# An antibody Fv on the helices of an HTH cro/C1-type domain

The surface this antibody covers belongs to a bacterial HTH cro/C1-type domain-containing protein. Helices and their adjoining loops bring leucine, methionine and cysteine together in a nonpolar patch, bordered by polar and charged side chains. All structures and binding outcomes described here come from computation, not measurement.

Target sequence: MRTANEIVSKLKEHQPSTPSKWRENAEWRMANKPWLRYSQRIAMMMLDRMEELHMSQKQLAELMGCSQQYVSKVLKGQENLSLETLSKIERCLNLQIISEPVMV

Starting Fv: VH: QVQLVQSGAEVKKPGASVKVSCKASGYNPAEAFIHWVRQAPGQGLEWMGYIFPLSDIPKYNEKFKGKATMTSDTSASTAYMELSSLRSDDTAVYYCARQRLGNDSALDYWGQGTTVTVSS VL: DIVMTQSPSTLSASVGDRVTITCKASQSVEDELAWYQQKPGKAPKLLISDASSLESGVPSRFSGSGSGTEFTLTISSLQPDDFATYFCQQNDDGTLTFGQGTKLEIK

Backbone model:
């Protein structure tokens, strides 16, 4: 199984012998939106916690002070979340997403 | 068995404050909102706001912003509502009531009520 | 704010009668509507949630219907225990509004 990280993207739409378009899009996203991995993980944590609590998206939106559409968007894992938004998520769902910085 | 038990009746003078408690039992406090509803003598029900104890997040009816403060102590399974600058028209029975998480929009369990009398 | 208007304000009826109480919302509340019964000196008791869902332990003579802006509570055969004031309540994203109440009196 190849990983998306190891594939060098080619421009598929202009070169018939190039890699598939989905691979080029994935490599573009990694280069331009490296934060998506975190957004997706956070969305999964939110979904799991909401299921445990029996909390609806409408109720989460109410507690966060935002629209249900925005909550739905966050739960798709595609949003670039601000620290302010992360703090609201942690408070409203009683989660720990942000931990102490670690020196390596 | 879900139960909400409120603090006892209070008699106050105008300008004073009062703090009403609502102790919950028989359910997981993380799974419910606690609403506060008042009823003046001979009058209907008036929603004042809520507290979500898990996250300590209140929401107020605009009419009561600056008048009511809703808090909770999750270690004691108790919600509180404090009313400041009491006036005679604050004389009422004050109820706490539970709303479950999920698709439920209703208040399924109520406290017995706390009578607050403000007399000049 | 959404205004909830109940009618009638007072209703006199006899044991065995079918009674209907109406609640109108100033704008759509979909089916997020509850009905409560309150007896003098007591806290309100939930009868119906989500416009038509009967709460556990509530007699089957109680029923609710409606959606959007107009809702009804029906008692199919009035019993002596049904003397009370009835309130509707809507929930708009956590903001609750009650109707002014309907006092049901026995003739």
């Amino acid at each position: 199984m190849r990983t998306a990280n190891e594939i060098v993207s080619k421009l598929k739409e202009h070169q018939p012998s190039t890699p598939s378009k989905w691979r080029e899009n994935a490599e573009w996203r990694m280069a331009n939106k490296p934060w998506l991995r975190y957004s997706q993980r956070i969305a999964m944590m939110m979904l799991d916690r909401m299921e445990e609590l029996h909390m609806s998206q409408k109720q989460l939106a109410e507690l966060m002070g935002c629209s249900q559409q925005y909550v739905s968007k966050v739960l798709k894992g595609q949003e670039n979340l601000s620290l302010e938004t992360l703090s609201k998520i942690e408070r409203c769902l009683n989660l720990q997403i942000i931990s102490e910085p670690v020196m390596v | 068995q879900v139960q909400l038990v409120q603090s006892g009746a209070e008699v106050k003078k105008p300008g004073a404050s009062v703090k009403v408690s609502c102790k919950a039992s028989g359910y997981n406090p993380a799974e419910a909102f606690i609403h506060w509803v008042r009823q003046a003598p001979g009058q209907g029900l008036e929603w004042m706001g809520y507290i979500f104890p898990l996250s300590d997040i209140p929401k107020y009816n605009e009419k009561f912003k600056g008048k009511a403060t809703m808090t909770s102590d999750t270690s004691a399974s108790t919600a509180y509502m404090e009313l400041s600058s009491l006036r005679s028209d604050d004389t009422a029975v004050y109820y706490c009531a539970r709303q479950r998480l999920g698709n439920d929009s209703a208040l399924d369990y109520w406290g017995q009520g706390t009578t607050v009398t403000v007399s000049s | 704010d959404i205004v909830m208007t109940q009618s009638p304000s007072t209703l006199s009826a006899s044991v065995g009668d079918r009674v209907t109480i109406t609640c109108k919302a100033s704008q759509s509340v979909e089916d997020e509507l509850a009905w409560y019964q309150q007896k003098p000196g007591k806290a309100p008791k939930l009868l119906i949630s989500d416009a038509s869902s009967l709460e556990s332990g509530v007699p089957s003579r109680f029923s609710g219907s409606g959606s959007g802006t107009e809702f009804t509570l029906t008692i199919s055969s009035l019993q002596p225990d049904d003397f009370a004031t009835y309130f509707c309540q809507q929930n708009d994203d956590g903001t609750l509004t009650f109707g002014q109440g309907t006092k049901l009196e026995i003739k």

Antibody residues carry H: (heavy chain) or L: (light chain), and target residues have no prefix. Numbering is sequential along each chain.

Initially, H:F33, H:F52 and H:I57 gather around L63, while H:L54 and H:L101 lie against L53. Hydrogen bonds join H:S55 to the backbone of R91 and C92, H:G102 to H54 and Q59, and H:Y50 to E62. L:E32 forms a salt bridge with K58.

## The heavy chain around L63 and Q59

One would expect the H:F52->I mutant to bind far more weakly than the starting design. The phenylalanine in CDR-H2 rests against M55 and L63, and with isoleucine the antibody cannot be placed reliably. A smaller, branched side chain probably cannot cover this nonpolar surface as the ring does.

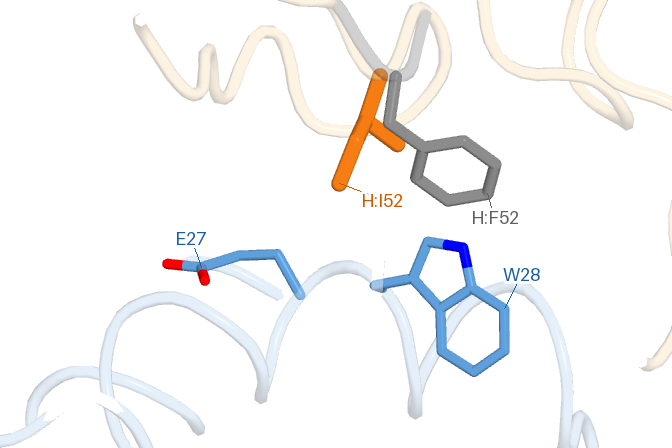
H:F52->I, with the old binder laid onto the new pose, the old side chain gray, the new one orange and target residues E27 and W28 blue. In every panel, a dashed line is a polar contact in that particular model; only those that persist from model to model count as bonds in the text.

Upon H:A30->V + H:I57->W + L:E32->Q, the complex is predicted to form much less readily. Beforehand, H:A30 grazes L53, H:I57 fits against L63, R91 and C92, and L:E32 pairs with K58. The mutant has no dependable binding geometry. Crowding by tryptophan is plausible, but its effect cannot be separated from those of the other mutations.

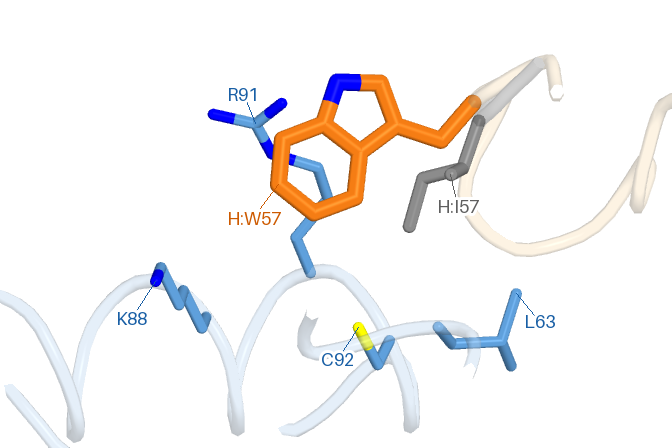
H:I57->W with target residues L63, K88, R91 and C92.

H:G102->K is predicted to be strongly affinity-reducing. This CDR-H3 glycine uses its backbone to hydrogen-bond with Q59 and the backbone of H54. Such a close approach may leave little room for lysine, or require a conformation that favors glycine, though the mutant complex is too uncertain to tell.

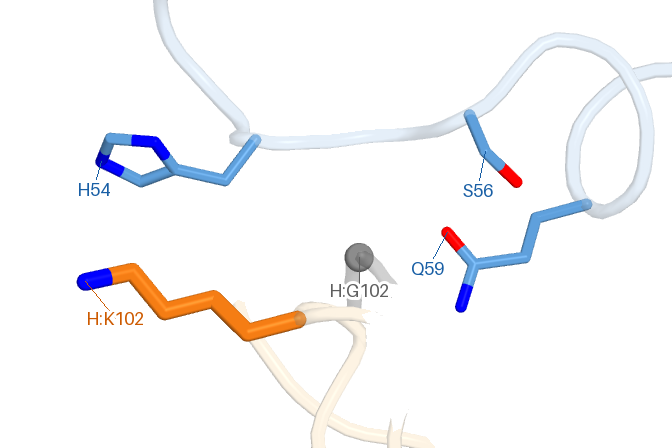
H:G102->K with target residues H54, S56 and Q59.

In the H:F33->W mutant, modelled recognition of the target is far poorer. The CDR-H1 phenylalanine lies against Q59 and L63, whereas tryptophan yields no trustworthy arrangement. Both are aromatic, so size and shape probably matter here. The starting Fv remains the best design so far.

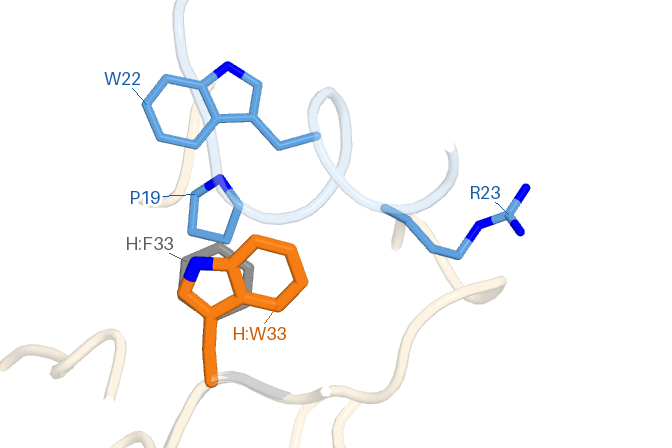
H:F33->W, with the old binder laid onto the new pose, and target residues P19, W22 and R23.

## CDR-L3 beside K58 and E62

Predicted affinity for L:D93->T is greatly improved. Aspartate brushes K58 and E62, and threonine brushes only E62. Elsewhere, the H:N103 backbone gains a hydrogen bond to Q59, H:D104 gains one to S56, and L:E32 settles against K58. Removing a negative charge near E62 may help the neighboring loops seat in this particular background, although such faint local contacts do not explain the size of the gain. The mutation is carried forward.

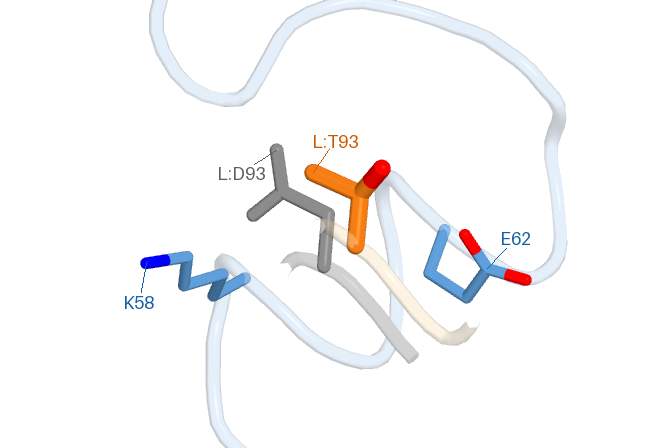
L:D93->T with target residues K58 and E62.

## CDR-H2 and CDR-H3 across the nonpolar patch

H:L54->V + H:L101->F + L:G94->D would be expected to bind far more weakly than the best design so far. H:L54 normally meets L53 and N94, H:L101 meets L53 and M55, and L:G94 skims E62. No convincing complex emerges for the mutant. Reshaping either leucine could spoil the fit around L53, and the new aspartate could repel E62.

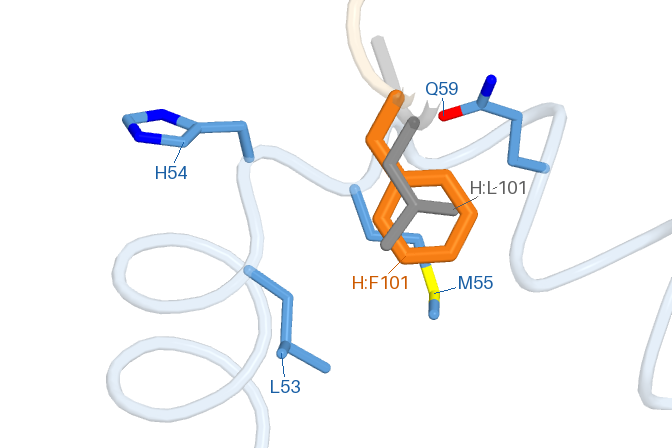
H:L101->F with target residues L53, H54, M55 and Q59.

With H:P58->Q + H:G102->Q + L:G94->A, the complex is computed to form far less readily. H:Q102 keeps the backbone hydrogen bond to Q59 but loses that to H54. H:L101 leaves L53 and M55, and H:Y50 gains packing against E62 as H:K59 loses it. H:Q58, like the proline, makes no lasting contact, and L:A94 still skims E62. As with lysine, a side chain at H:102 may displace CDR-H3, although here the mutation is not isolated.

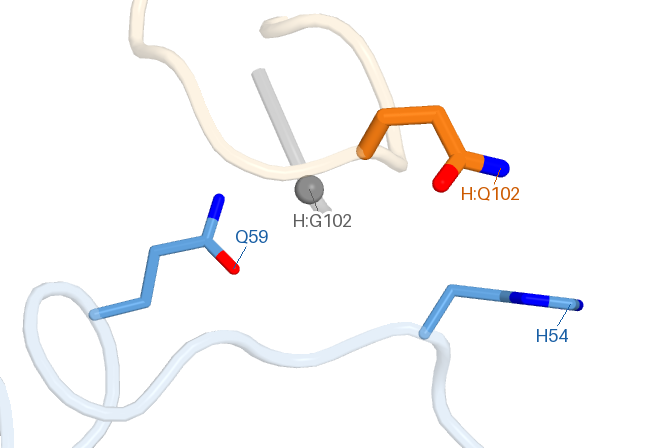
H:G102->Q with target residues H54 and Q59.

The prediction marks H:A30->L + H:S55->E + H:I57->F as strongly affinity-reducing. H:A30 is marginal to the interface, but H:S55 hydrogen-bonds to the backbone of R91 and C92, with H:I57 packed alongside. All the replacements are larger, and the mutant's placement is unresolved. Glutamate cannot donate a hydrogen bond as serine does, which may contribute. None of these combinations is kept.

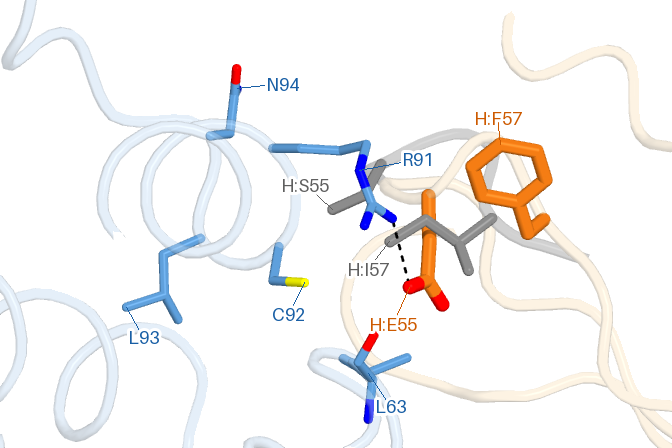
H:S55->E + H:I57->F with target residues L63, R91, C92, L93 and N94.

## CDR-L1 and CDR-H1

In the L:E32->Y mutant, predicted recognition is better. Tyrosine gives up the salt bridge to K58 but still lies against that lysine, and H:Y50 gains packing against E62. Exposed salt bridges often contribute little because water competes for both charges, and a ring may be the better partner for lysine's long hydrocarbon stem. This mutation joins L:D93->T in the best design so far.

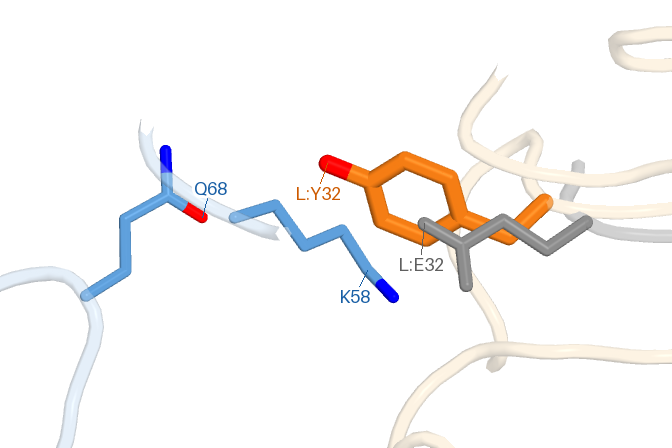
L:E32->Y with target residues K58 and Q68.

Computed affinity for H:I34->M is essentially unaltered. Neither side chain at this CDR-H1 position holds a contact with the target. Nearby H:E31 comes to rest against L53 without evident benefit, and the mutant is set aside.

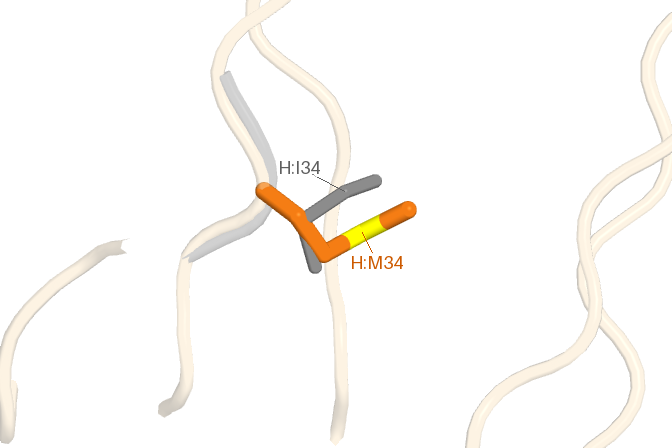
H:I34->M, with the old binder laid onto the new pose and no target residue near enough to draw.

## CDR-H2 at R91 and C92

One would expect H:I57->Y to bind much more weakly than the best design so far. Tyrosine still meets L63 and R91 but loses C92. H:S55 also loses its hydrogen bonds to the backbone of R91 and C92, and H:Y50 its packing against E62. The ring seems to pry CDR-H2 away, a reading consistent with the combinations that put tryptophan or phenylalanine here.

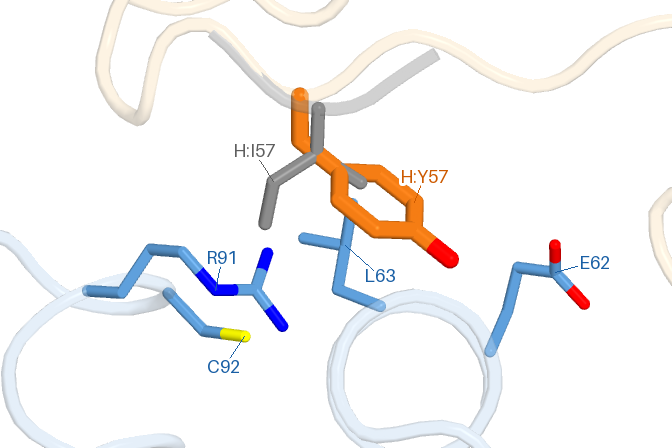
H:I57->Y with target residues E62, L63, R91 and C92.

## The light chain at the charged rim

Upon L:D92->L, the modelled complex forms less readily. The backbone hydrogen bond from this CDR-L3 position to K58 gives way to a glancing contact. The L:G94 backbone gains a hydrogen bond to E62, but H:Y50 loses its own, and neither H:Y50 nor H:K59 stays packed against that glutamate. The cost may therefore arise indirectly, around E62.

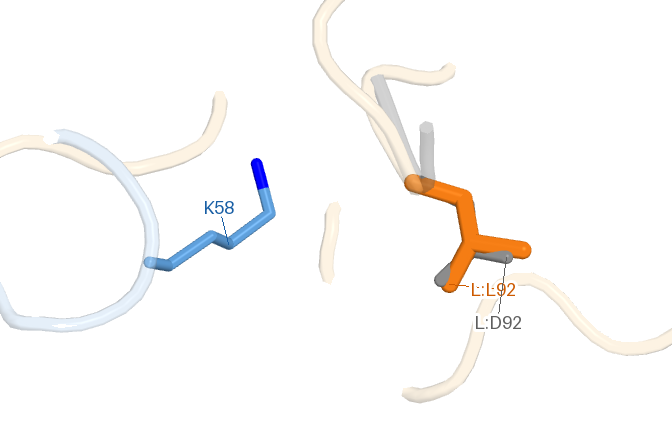
L:D92->L with target residue K58.

L:S52->T + L:D92->Y + L:T93->D is predicted to be roughly affinity-neutral. L:52, in CDR-L2, stays out of steady contact, and L:93 still brushes K58 and E62. L:Y92 loses the backbone bond to K58, as leucine does, but here H:Y50 keeps its hold on E62. H:E31 gains packing against L53 while H:K59 loses it against E62. Aspartate thus returns to L:93 at no clear net cost, suggesting that its effect depends on its neighbors or is offset by them. The best design so far is unchanged.

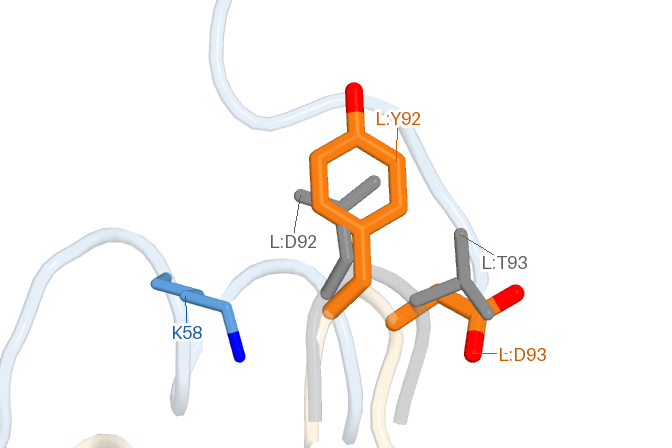
L:T93->D + L:D92->Y with target residue K58.

## The nonpolar patch and its periphery

In the H:P29->F + H:F52->V + H:R100->E mutant, computed recognition is far poorer. H:29 has no stable target contact in either form, and H:100 keeps its backbone hydrogen bond to Q59 despite the charge reversal. H:V52 reaches L63 but no longer M55. Although H:E31 gains L53, H:I57 loses L63 and H:S55 loses its bonds to the backbone of R91 and C92. Given the isoleucine result, the missing ring at H:52 is a likely contributor.

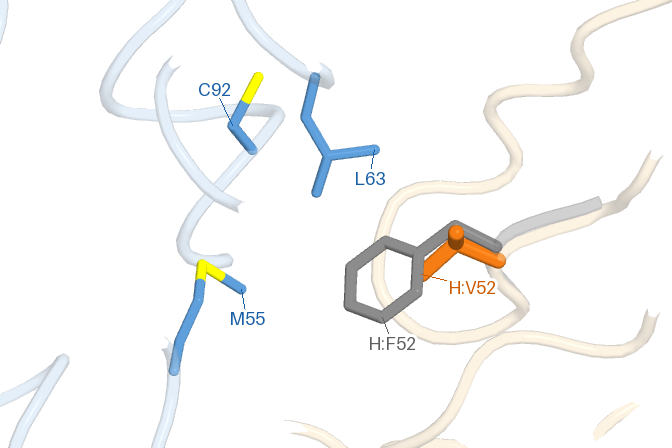
H:F52->V with target residues M55, L63 and C92.

Predicted affinity for H:E31->S + H:I57->L + L:T93->E is compromised. H:S31 makes a faint new contact with L53, and L:E93 brushes K58 and E62 as threonine does. H:L57 retains L63 and R91 but, like tyrosine, loses C92. Isoleucine's branching may fit better, or the added charge near E62 may be unfavorable. The mutant is not kept.

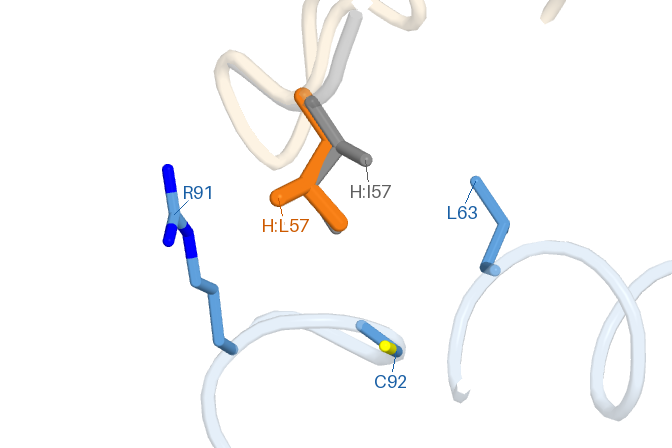
H:I57->L with target residues L63, R91 and C92.

One would expect H:P29->F + H:I34->M + L:G94->S to bind more tightly than the best design so far. Neither heavy-chain position engages the target before or after, and L:S94 gives up glycine's slight contacts with K58 and E62. H:E31 gains packing against L53, but it also does so in the neutral H:I34->M mutant, so the contacts do not explain the improvement. An effect on loop shape is possible. All three mutations are kept.

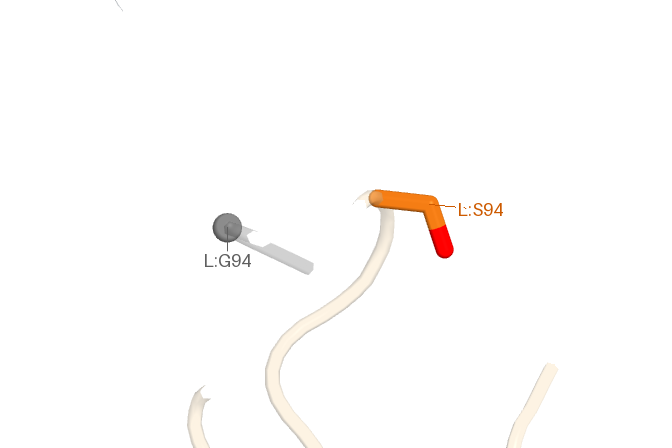
L:G94->S, with the old binder laid onto the new pose and no target residue near enough to draw.

## The whole interface

The best design overall carries H:P29->F + H:I34->M + L:E32->Y + L:D93->T + L:G94->S. It is predicted to bind far better than the starting Fv, with a confidently modelled interface.

Final Fv: VH: QVQLVQSGAEVKKPGASVKVSCKASGYNFAEAFMHWVRQAPGQGLEWMGYIFPLSDIPKYNEKFKGKATMTSDTSASTAYMELSSLRSDDTAVYYCARQRLGNDSALDYWGQGTTVTVSS VL: DIVMTQSPSTLSASVGDRVTITCKASQSVEDYLAWYQQKPGKAPKLLISDASSLESGVPSRFSGSGSGTEFTLTISSLQPDDFATYFCQQNDTSTLTFGQGTKLEIK

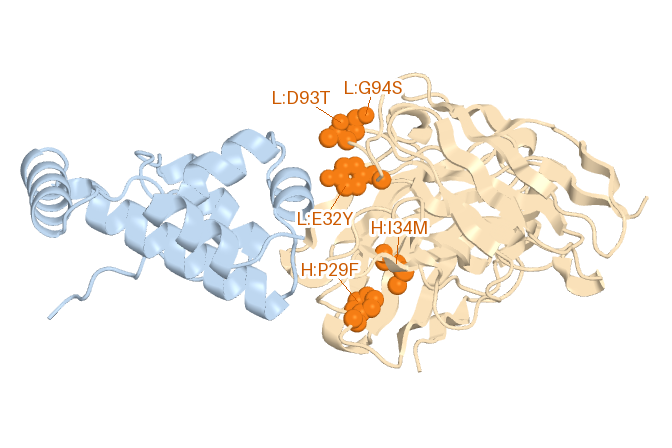
The final complex, with the target pale blue, the binder pale orange and side chains that differ from the start as orange spheres.

At the center, the predictions favor closely fitted nonpolar side chains: phenylalanines at H:33 and H:52 over L63, and isoleucine at H:57 reaching C92. They also favor retaining the leucines at H:54 and H:101 beside L53 and serine at H:55 against the target backbone, though these are changed only in combinations. Glycine at H:102 appears to let the CDR-H3 backbone approach H54 and Q59.

At the rim, the predictions favor tyrosine at L:32 against K58, aspartate over leucine at L:92 and, depending on its neighbors, threonine at L:93, with H:Y50 and H:K59 holding E62. The modelled gains come from this rim and from positions off the contact surface. The changes to avoid are a larger ring at H:33, a small branched residue at H:52, an aromatic at H:57 and a long side chain at H:102.